How does a small protein grip a surface where oily and charged groups lie side by side? The target, a phage gp6-like head-tail connector protein from Sediminispirochaeta smaragdinae, poses this problem with a largely helical site that mixes leucine, valine and aromatic rings with arginines and glutamates. A binder must cover the greasy parts without leaving buried charges unpartnered.

The target sequence: MNNLTTWEAVKKRLDLEESQENEAESLIAVASRRAETYTSRKLSADDHVVILSGTGSRTLQLPQYPILSVTGVWFDTYGVFDTGTELTEYTRDDETGRLFRRSCWVRGFRNIKVSYRAGYEEGSIPEDLEESVIQLVGYWLGSQGISWLDKGNALSGEYQTMYVGVMDLPFQVRNVWDAYREVSV

The starting design, a 65-residue minibinder: SAKEIIEALEIVQDYIDYYIQQYKEEKLNPEDADEEEIEYLERILEELTRIFNRLLPMALRAMSQ

Every structure and outcome here is computed, and none has been measured. The binder's first helix lies along target Ser26, Arg33, Thr37 and Tyr163, while its second covers target Leu27, Arg34, Trp140 and Gly145. Each candidate mutates the baseline, the best binder so far, and is compared with it.

Does p.Leu56Trp disrupt the binder's association with the target? Yes, predicted association is severely disrupted, and the baseline stays. Binder Leu56, in the second helix, rests against target Trp140. With tryptophan there, no reliable complex emerges, perhaps because the double ring is too bulky to fit.

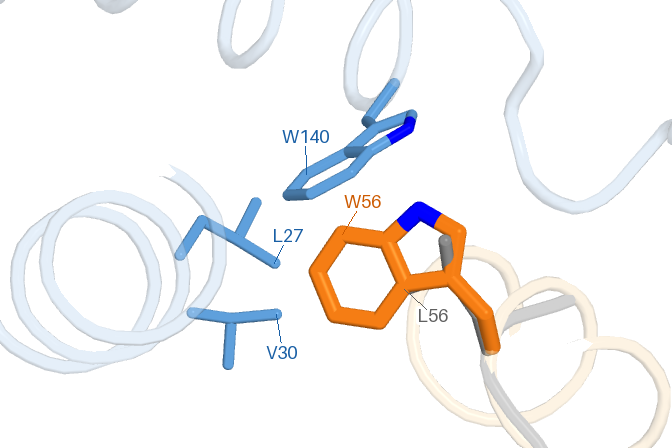
The p.Leu56Trp variant is overlaid on the baseline pose near target Leu27, Val30 and Trp140, with the old side chain gray, the new one orange and target residues blue. Throughout, dashed lines are the polar contacts of just the one model drawn; only those that persist from model to model count as bonds in the text.

Is there any binding benefit from p.Leu9Ile? Yes, a predicted benefit. Leu9, in the binder's first helix, has no lasting contact with the target, whereas Ile9 meets target Val30. Branching nearer the backbone may put hydrophobic surface where the valine can reach it. The pose also shifts: binder Gln13 gains a hydrogen bond to the Val30 backbone, and binder Thr49 leaves target Val166. Ile9 joins the baseline.

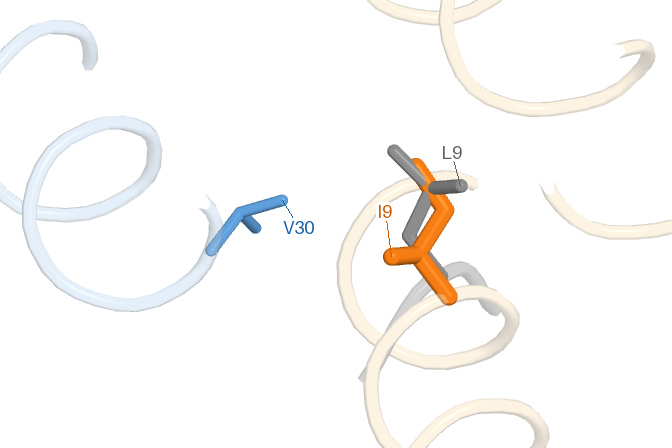
The p.Leu9Ile mutation is shown with target Val30.

Should p.Leu60Glu be avoided? Yes, predicted binding drops steeply. Leu60, late in the binder's second helix, touches target Leu27, Trp140 and Gly145. The glutamate candidate has no dependable docking arrangement, plausibly because this nonpolar patch cannot repay a carboxylate for the water it would shed. Leu60 stays.

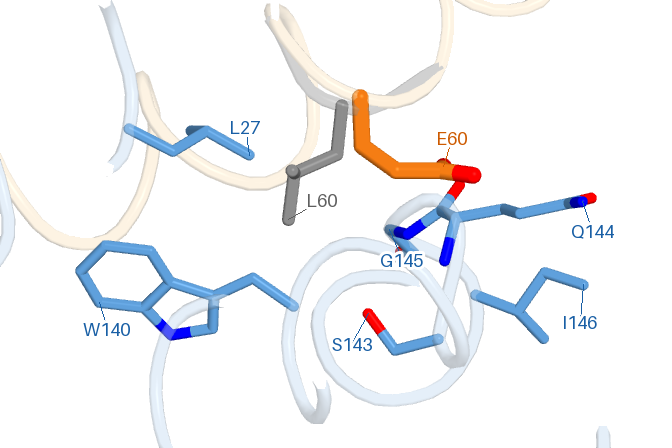
The p.Leu60Glu variant is overlaid on the baseline pose near target Leu27, Trp140, Gln144 and Gly145.

Does p.Glu10Asn + p.Met63Tyr disrupt association? No, the prediction is that association is promoted. Binder position 10 only grazes target Arg33, before and after. Near the binder's C-terminus, Met63 touches target Glu23 and Leu27, while Tyr63 lies against Asn22, Glu23 and Ser26 and hydrogen-bonds to that serine. A ring with a hydroxyl seems suited to this polar edge, although the credit cannot be divided between the mutations. The pose shifts, breaking binder Gln13's bond to target Val30. Both mutations carry forward.

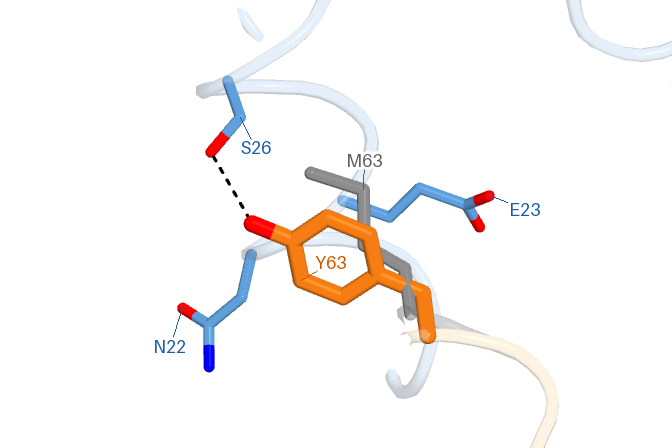
For p.Met63Tyr, the old binder is overlaid on the new pose beside target Asn22, Glu23 and Ser26.

Does binding gain anything from p.Asp14Ala? Nothing; it is a large predicted liability. Asp14, in the binder's first helix, forms a salt bridge with target Arg33, which alanine cannot replace. The binder shifts, losing Asp17's salt bridge and Gln13's backbone hydrogen bond to the same arginine. New contacts with target Arg34, Val164 and Met167 apparently fail to compensate, so Asp14 is kept.

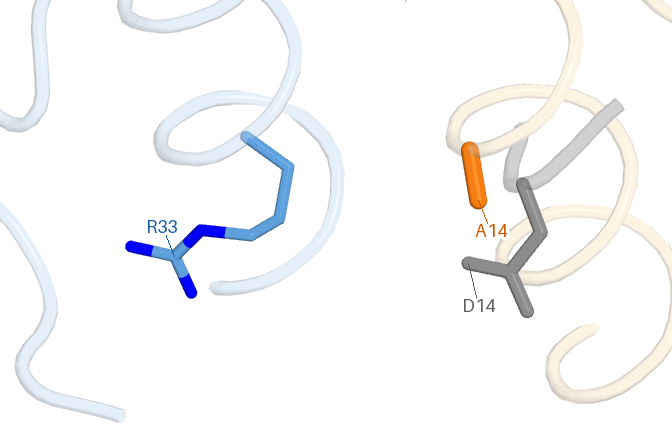
The p.Asp14Ala mutation is shown with target Arg33.

Should p.Thr49Asn be avoided? No, it boosts predicted binding and enters the baseline. Thr49, in the binder's second helix, makes a nonpolar contact with target Val166. Asn49 instead hydrogen-bonds to target Arg34. An amide oxygen is a good acceptor for arginine's guanidinium group, which may explain the gain.

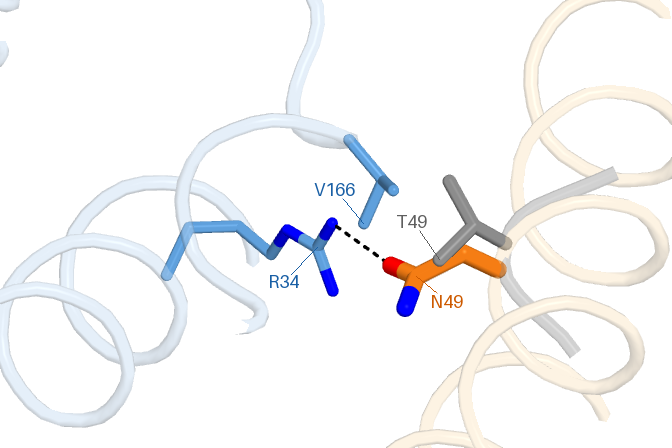
The p.Thr49Asn mutation is shown with target Arg34 and Val166.

Does p.Asn10Glu + p.Phe52Tyr disrupt association? Yes, badly in the prediction, and neither mutation is kept. The restored binder Glu10 merely brushes target Ala29 and Arg33. Phe52, in the second helix, touches target Val30, Arg34 and Trp140, but Tyr52 keeps only Arg34, to which it hydrogen-bonds. Binder Gln13 gains a bond to target Thr37. The hydroxyl may draw the ring away from its hydrophobic partners, though the change at position 10 could share the blame.

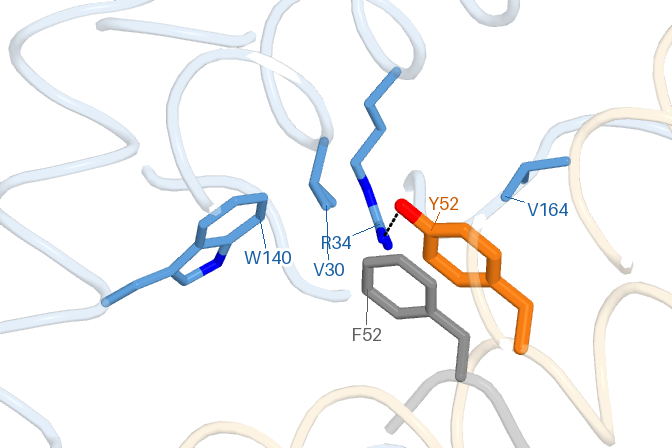
The p.Phe52Tyr mutation is shown with target Val30, Arg34 and Trp140.

Is there any binding benefit from p.Asp14Trp + p.Ile20Val? None. The pair is a predicted liability and is dropped. Binder Trp14 finds no stable partner, and both the position's salt bridge and binder Gln13's backbone bond to target Arg33 disappear. Farther along the first helix, Ile20 spans target Thr37 and Tyr163, while the shorter valine reaches only Tyr163. The lost charge pairing fits the alanine result, but either mutation may contribute.

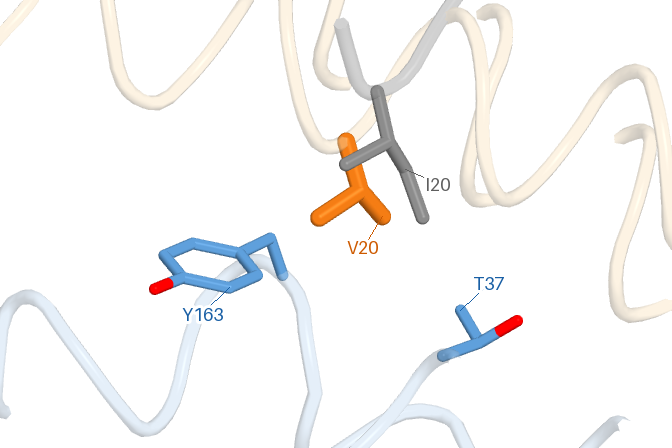
The p.Ile20Val mutation is shown with target Thr37 and Tyr163.

Should p.Leu56Phe be avoided? Yes, expected binding falls sharply, so the baseline is unchanged. Where leucine sits against target Trp140, phenylalanine yields no trustworthy complex. Both are hydrophobic, so this and the tryptophan result suggest that shape matters here, with a flat, rigid ring fitting poorly.

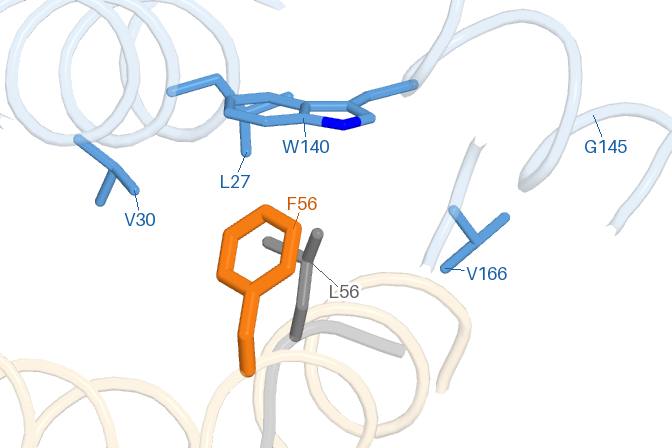
The p.Leu56Phe mutation is shown with target Leu27, Val30 and Trp140.

Does p.Leu60Val disrupt association? No, predicted association is essentially unaffected. Binder Leu60 now touches target Leu27, Trp140 and Gln144, and valine retains only Trp140. Meanwhile, binder Gln13 gains a hydrogen bond to target Arg34, and binder Asn53 gains one to the backbone of target Asp168, possibly offsetting the loss. A smaller nonpolar residue seems tolerable, but without a gain the baseline keeps leucine.

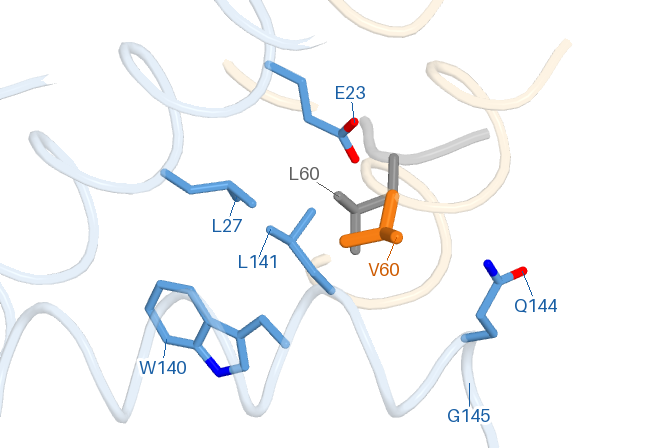
The p.Leu60Val mutation is shown with target Leu27, Trp140 and Gln144.

Does binding benefit from p.Asn49Ile + p.Leu56Arg? No, the combination is a heavy predicted liability and is discarded. No credible bound arrangement is found. Isoleucine's side chain cannot reproduce binder Asn49's hydrogen bond to target Arg34, and arginine brings a long, charged chain to leucine's place beside target Trp140. Either could be responsible.

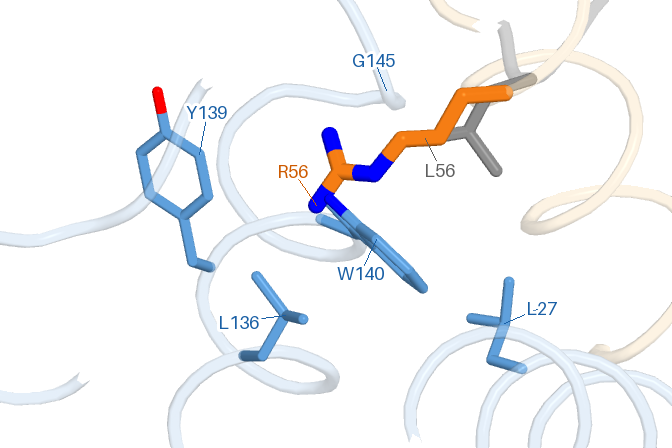
The variant carrying p.Leu56Arg is overlaid on the baseline pose near target Leu27, Tyr139 and Trp140.

Should p.Leu60Asn + p.Tyr63Gln be avoided? Yes, predicted binding drops a long way, and the baseline stands. The candidate cannot be placed on the target with confidence. Binder Leu60 covers target Leu27 and Trp140, and binder Tyr63 touches target Glu23 while bonding to Ser26. Replacing both with amides probably strips too much contact surface from the helix's end, though their separate costs are unknown.

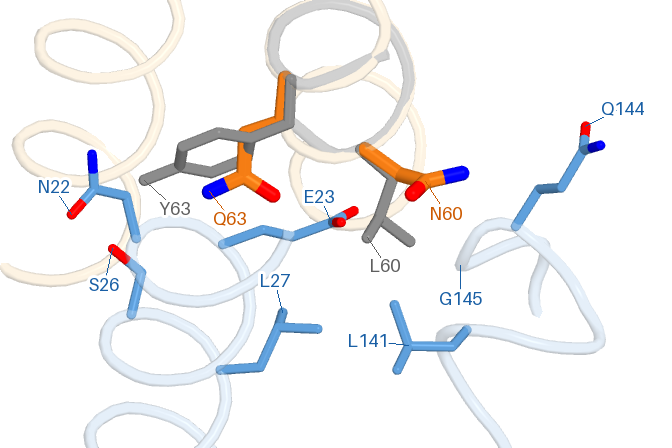
The p.Leu60Asn + p.Tyr63Gln variant is overlaid on the baseline pose near target Glu23, Ser26, Leu27 and Gln144.

Does p.Phe52Trp disrupt association? No, computed association is about the same, and Phe52 stays. Tryptophan preserves the contacts with target Val30, Arg34 and Trp140. Binder Gln13 trades its backbone bond to target Arg33 for hydrogen bonds to Arg34 and Thr37. Position 52 evidently has room for a larger ring, so bulk alone seems unlikely to explain the tyrosine candidate's decline.

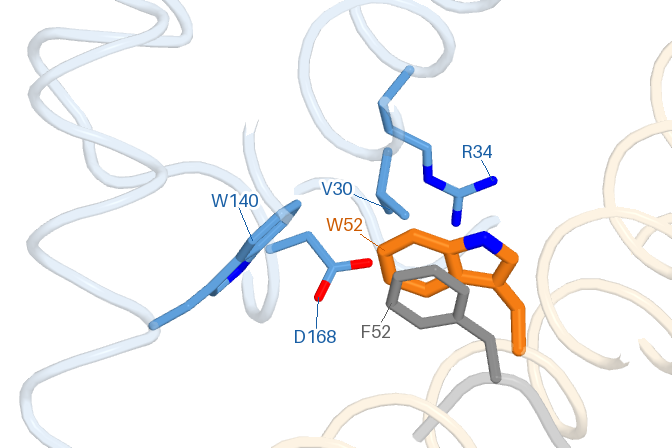
The p.Phe52Trp mutation is shown with target Val30, Arg34 and Trp140.

Is there any binding benefit from p.Asn49Leu + p.Leu60Trp? None. The pair is a serious predicted liability, with no convincing complex, and is set aside. Leucine removes the binder's amide partner for target Arg34, while tryptophan may overcrowd the patch formed by target Leu27, Trp140 and Gln144. Neither effect is isolated, but adding hydrophobic surface is evidently not enough.

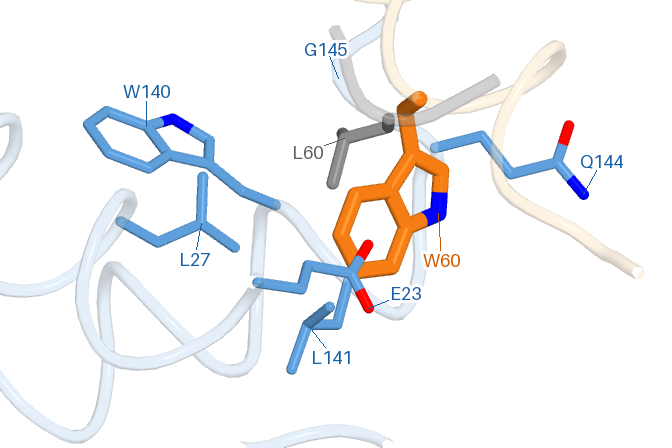
The variant carrying p.Leu60Trp is overlaid on the baseline pose near target Leu27, Trp140 and Gln144.

Should p.Ile20Leu be avoided? Not necessarily; it is neutral in the prediction, and the baseline retains isoleucine. Like valine, binder Leu20 keeps target Tyr163 and loses Thr37. Elsewhere, binder Glu42 meets target Met162, and binder Asn49 hydrogen-bonds to the backbone of target Val166. The Thr37 contact from this position thus appears dispensable, or at least replaceable.

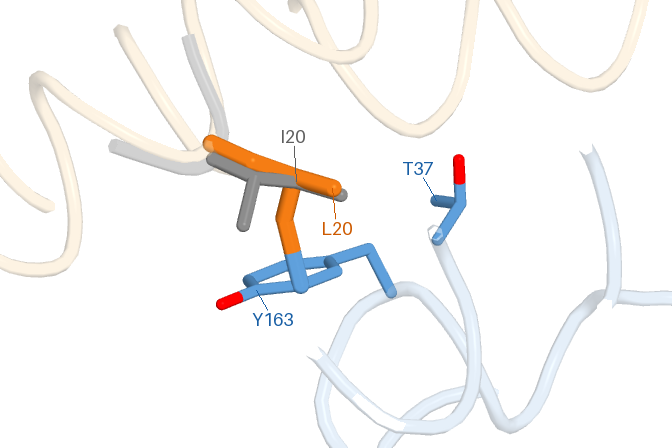
The p.Ile20Leu mutation is shown with target Thr37 and Tyr163.

Does p.Leu56Thr disrupt association? Yes, predicted association weakens, so leucine remains. Binder Thr56 still touches target Trp140, but binder Leu60 loses target Leu27 and Gln144. Binder Gln13 again swaps its bond to target Arg33 for bonds to Arg34 and Thr37, and binder Asn49 meets target Met167. A small, polar residue at 56 may leave the next turn of the helix poorly seated.

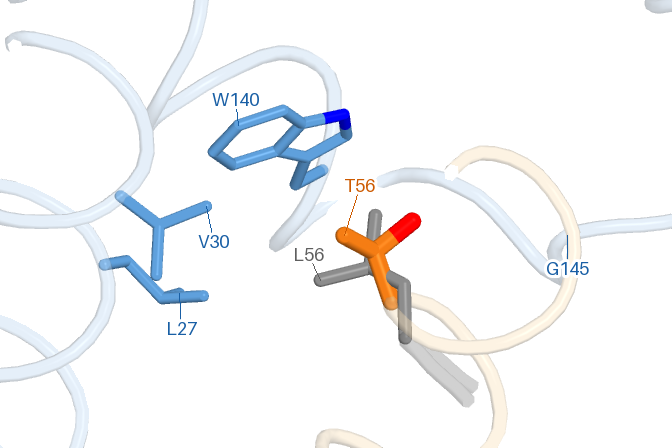
The p.Leu56Thr mutation is shown with target Leu27, Val30 and Trp140.

Does binding gain anything from p.Asn53Phe + p.Tyr63Gln? No, this is a major predicted liability, and neither mutation is adopted. Asn53, in the binder's second helix, has no persistent target contact, whereas binder Tyr63 engages target Glu23 and Ser26. The candidate has no well-defined bound position, so contacts cannot identify the cause. Both candidates carrying Gln63 fare poorly, which casts suspicion on losing the tyrosine without isolating its effect.

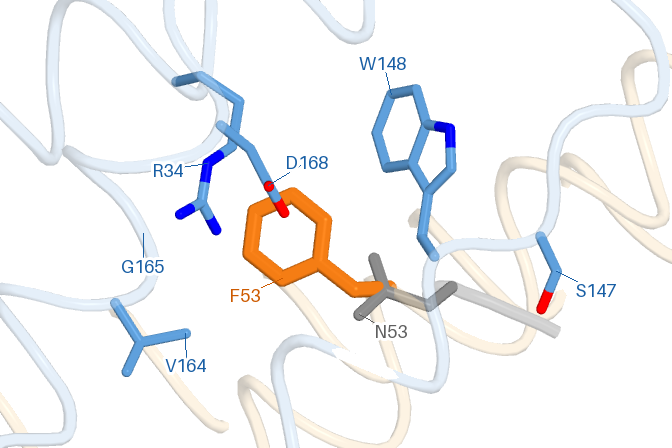
The p.Asn53Phe mutation is shown with target Arg34, Trp148, Val164 and Asp168.

Should p.Leu56Gln be avoided? Yes, modelled binding drops greatly, and Leu56 is retained. Glutamine still reaches target Trp140, but, as with threonine, binder Leu60 loses target Leu27 and Gln144. Since glutamine is near leucine in size, polarity is a likely problem, although the contacts do not explain why it fares worse than threonine.

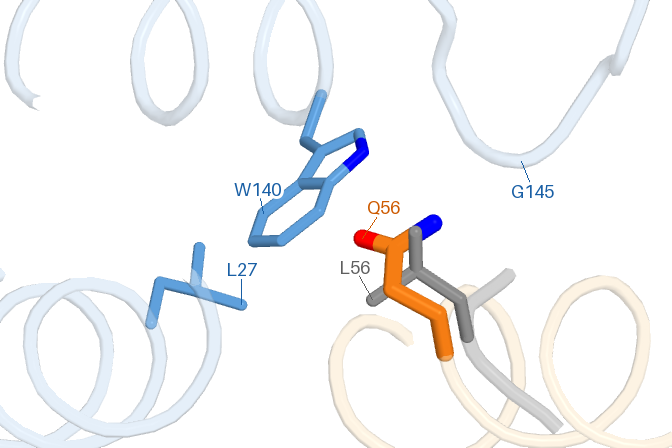
The p.Leu56Gln mutation is shown with target Leu27, Trp140 and Gly145.

The best design overall carries p.Leu9Ile + p.Glu10Asn + p.Thr49Asn + p.Met63Tyr. It is predicted to bind far better than the starting design, with a confidently modelled interface.

Its sequence: SAKEIIEAINIVQDYIDYYIQQYKEEKLNPEDADEEEIEYLERILEELNRIFNRLLPMALRAYSQ

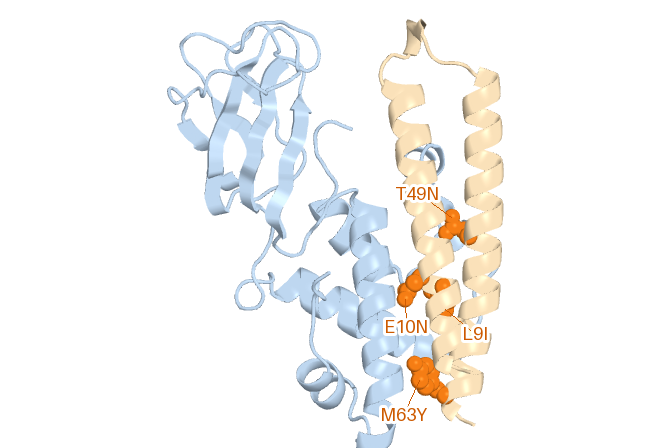
The whole final complex is shown with the target pale blue, the binder pale orange and side chains that differ from the start as orange spheres.

What, then, does this target want? The predictions favor a well-fitted hydrophobic center on the binder's second helix, against target Trp140. Leucine at 56 outperforms every replacement tried, position 60 accepts leucine or valine, and position 52 accepts phenylalanine or tryptophan. On the first helix, they favor isoleucine at 9 against target Val30, and isoleucine or leucine at 20 against target Tyr163.

Around that center, the predictions favor matched polar partners: binder Asp14, alongside Asp17, for target Arg33, and binder Asn49 for target Arg34. Binder Tyr63 appears to suit target Glu23 and Ser26, though its gain comes together with Asn10. The salt bridge from binder Lys24 to target Glu182 is present in both the starting and final designs but is untested.

The predictions argue against aromatic or polar residues at binder position 56, glutamate at 60, and removing the acid at 14. Tyrosine at 52, asparagine or tryptophan at 60, phenylalanine at 53, glutamine at 63 and aliphatic residues at 49 also warrant caution, although each is seen only in combination with another mutation.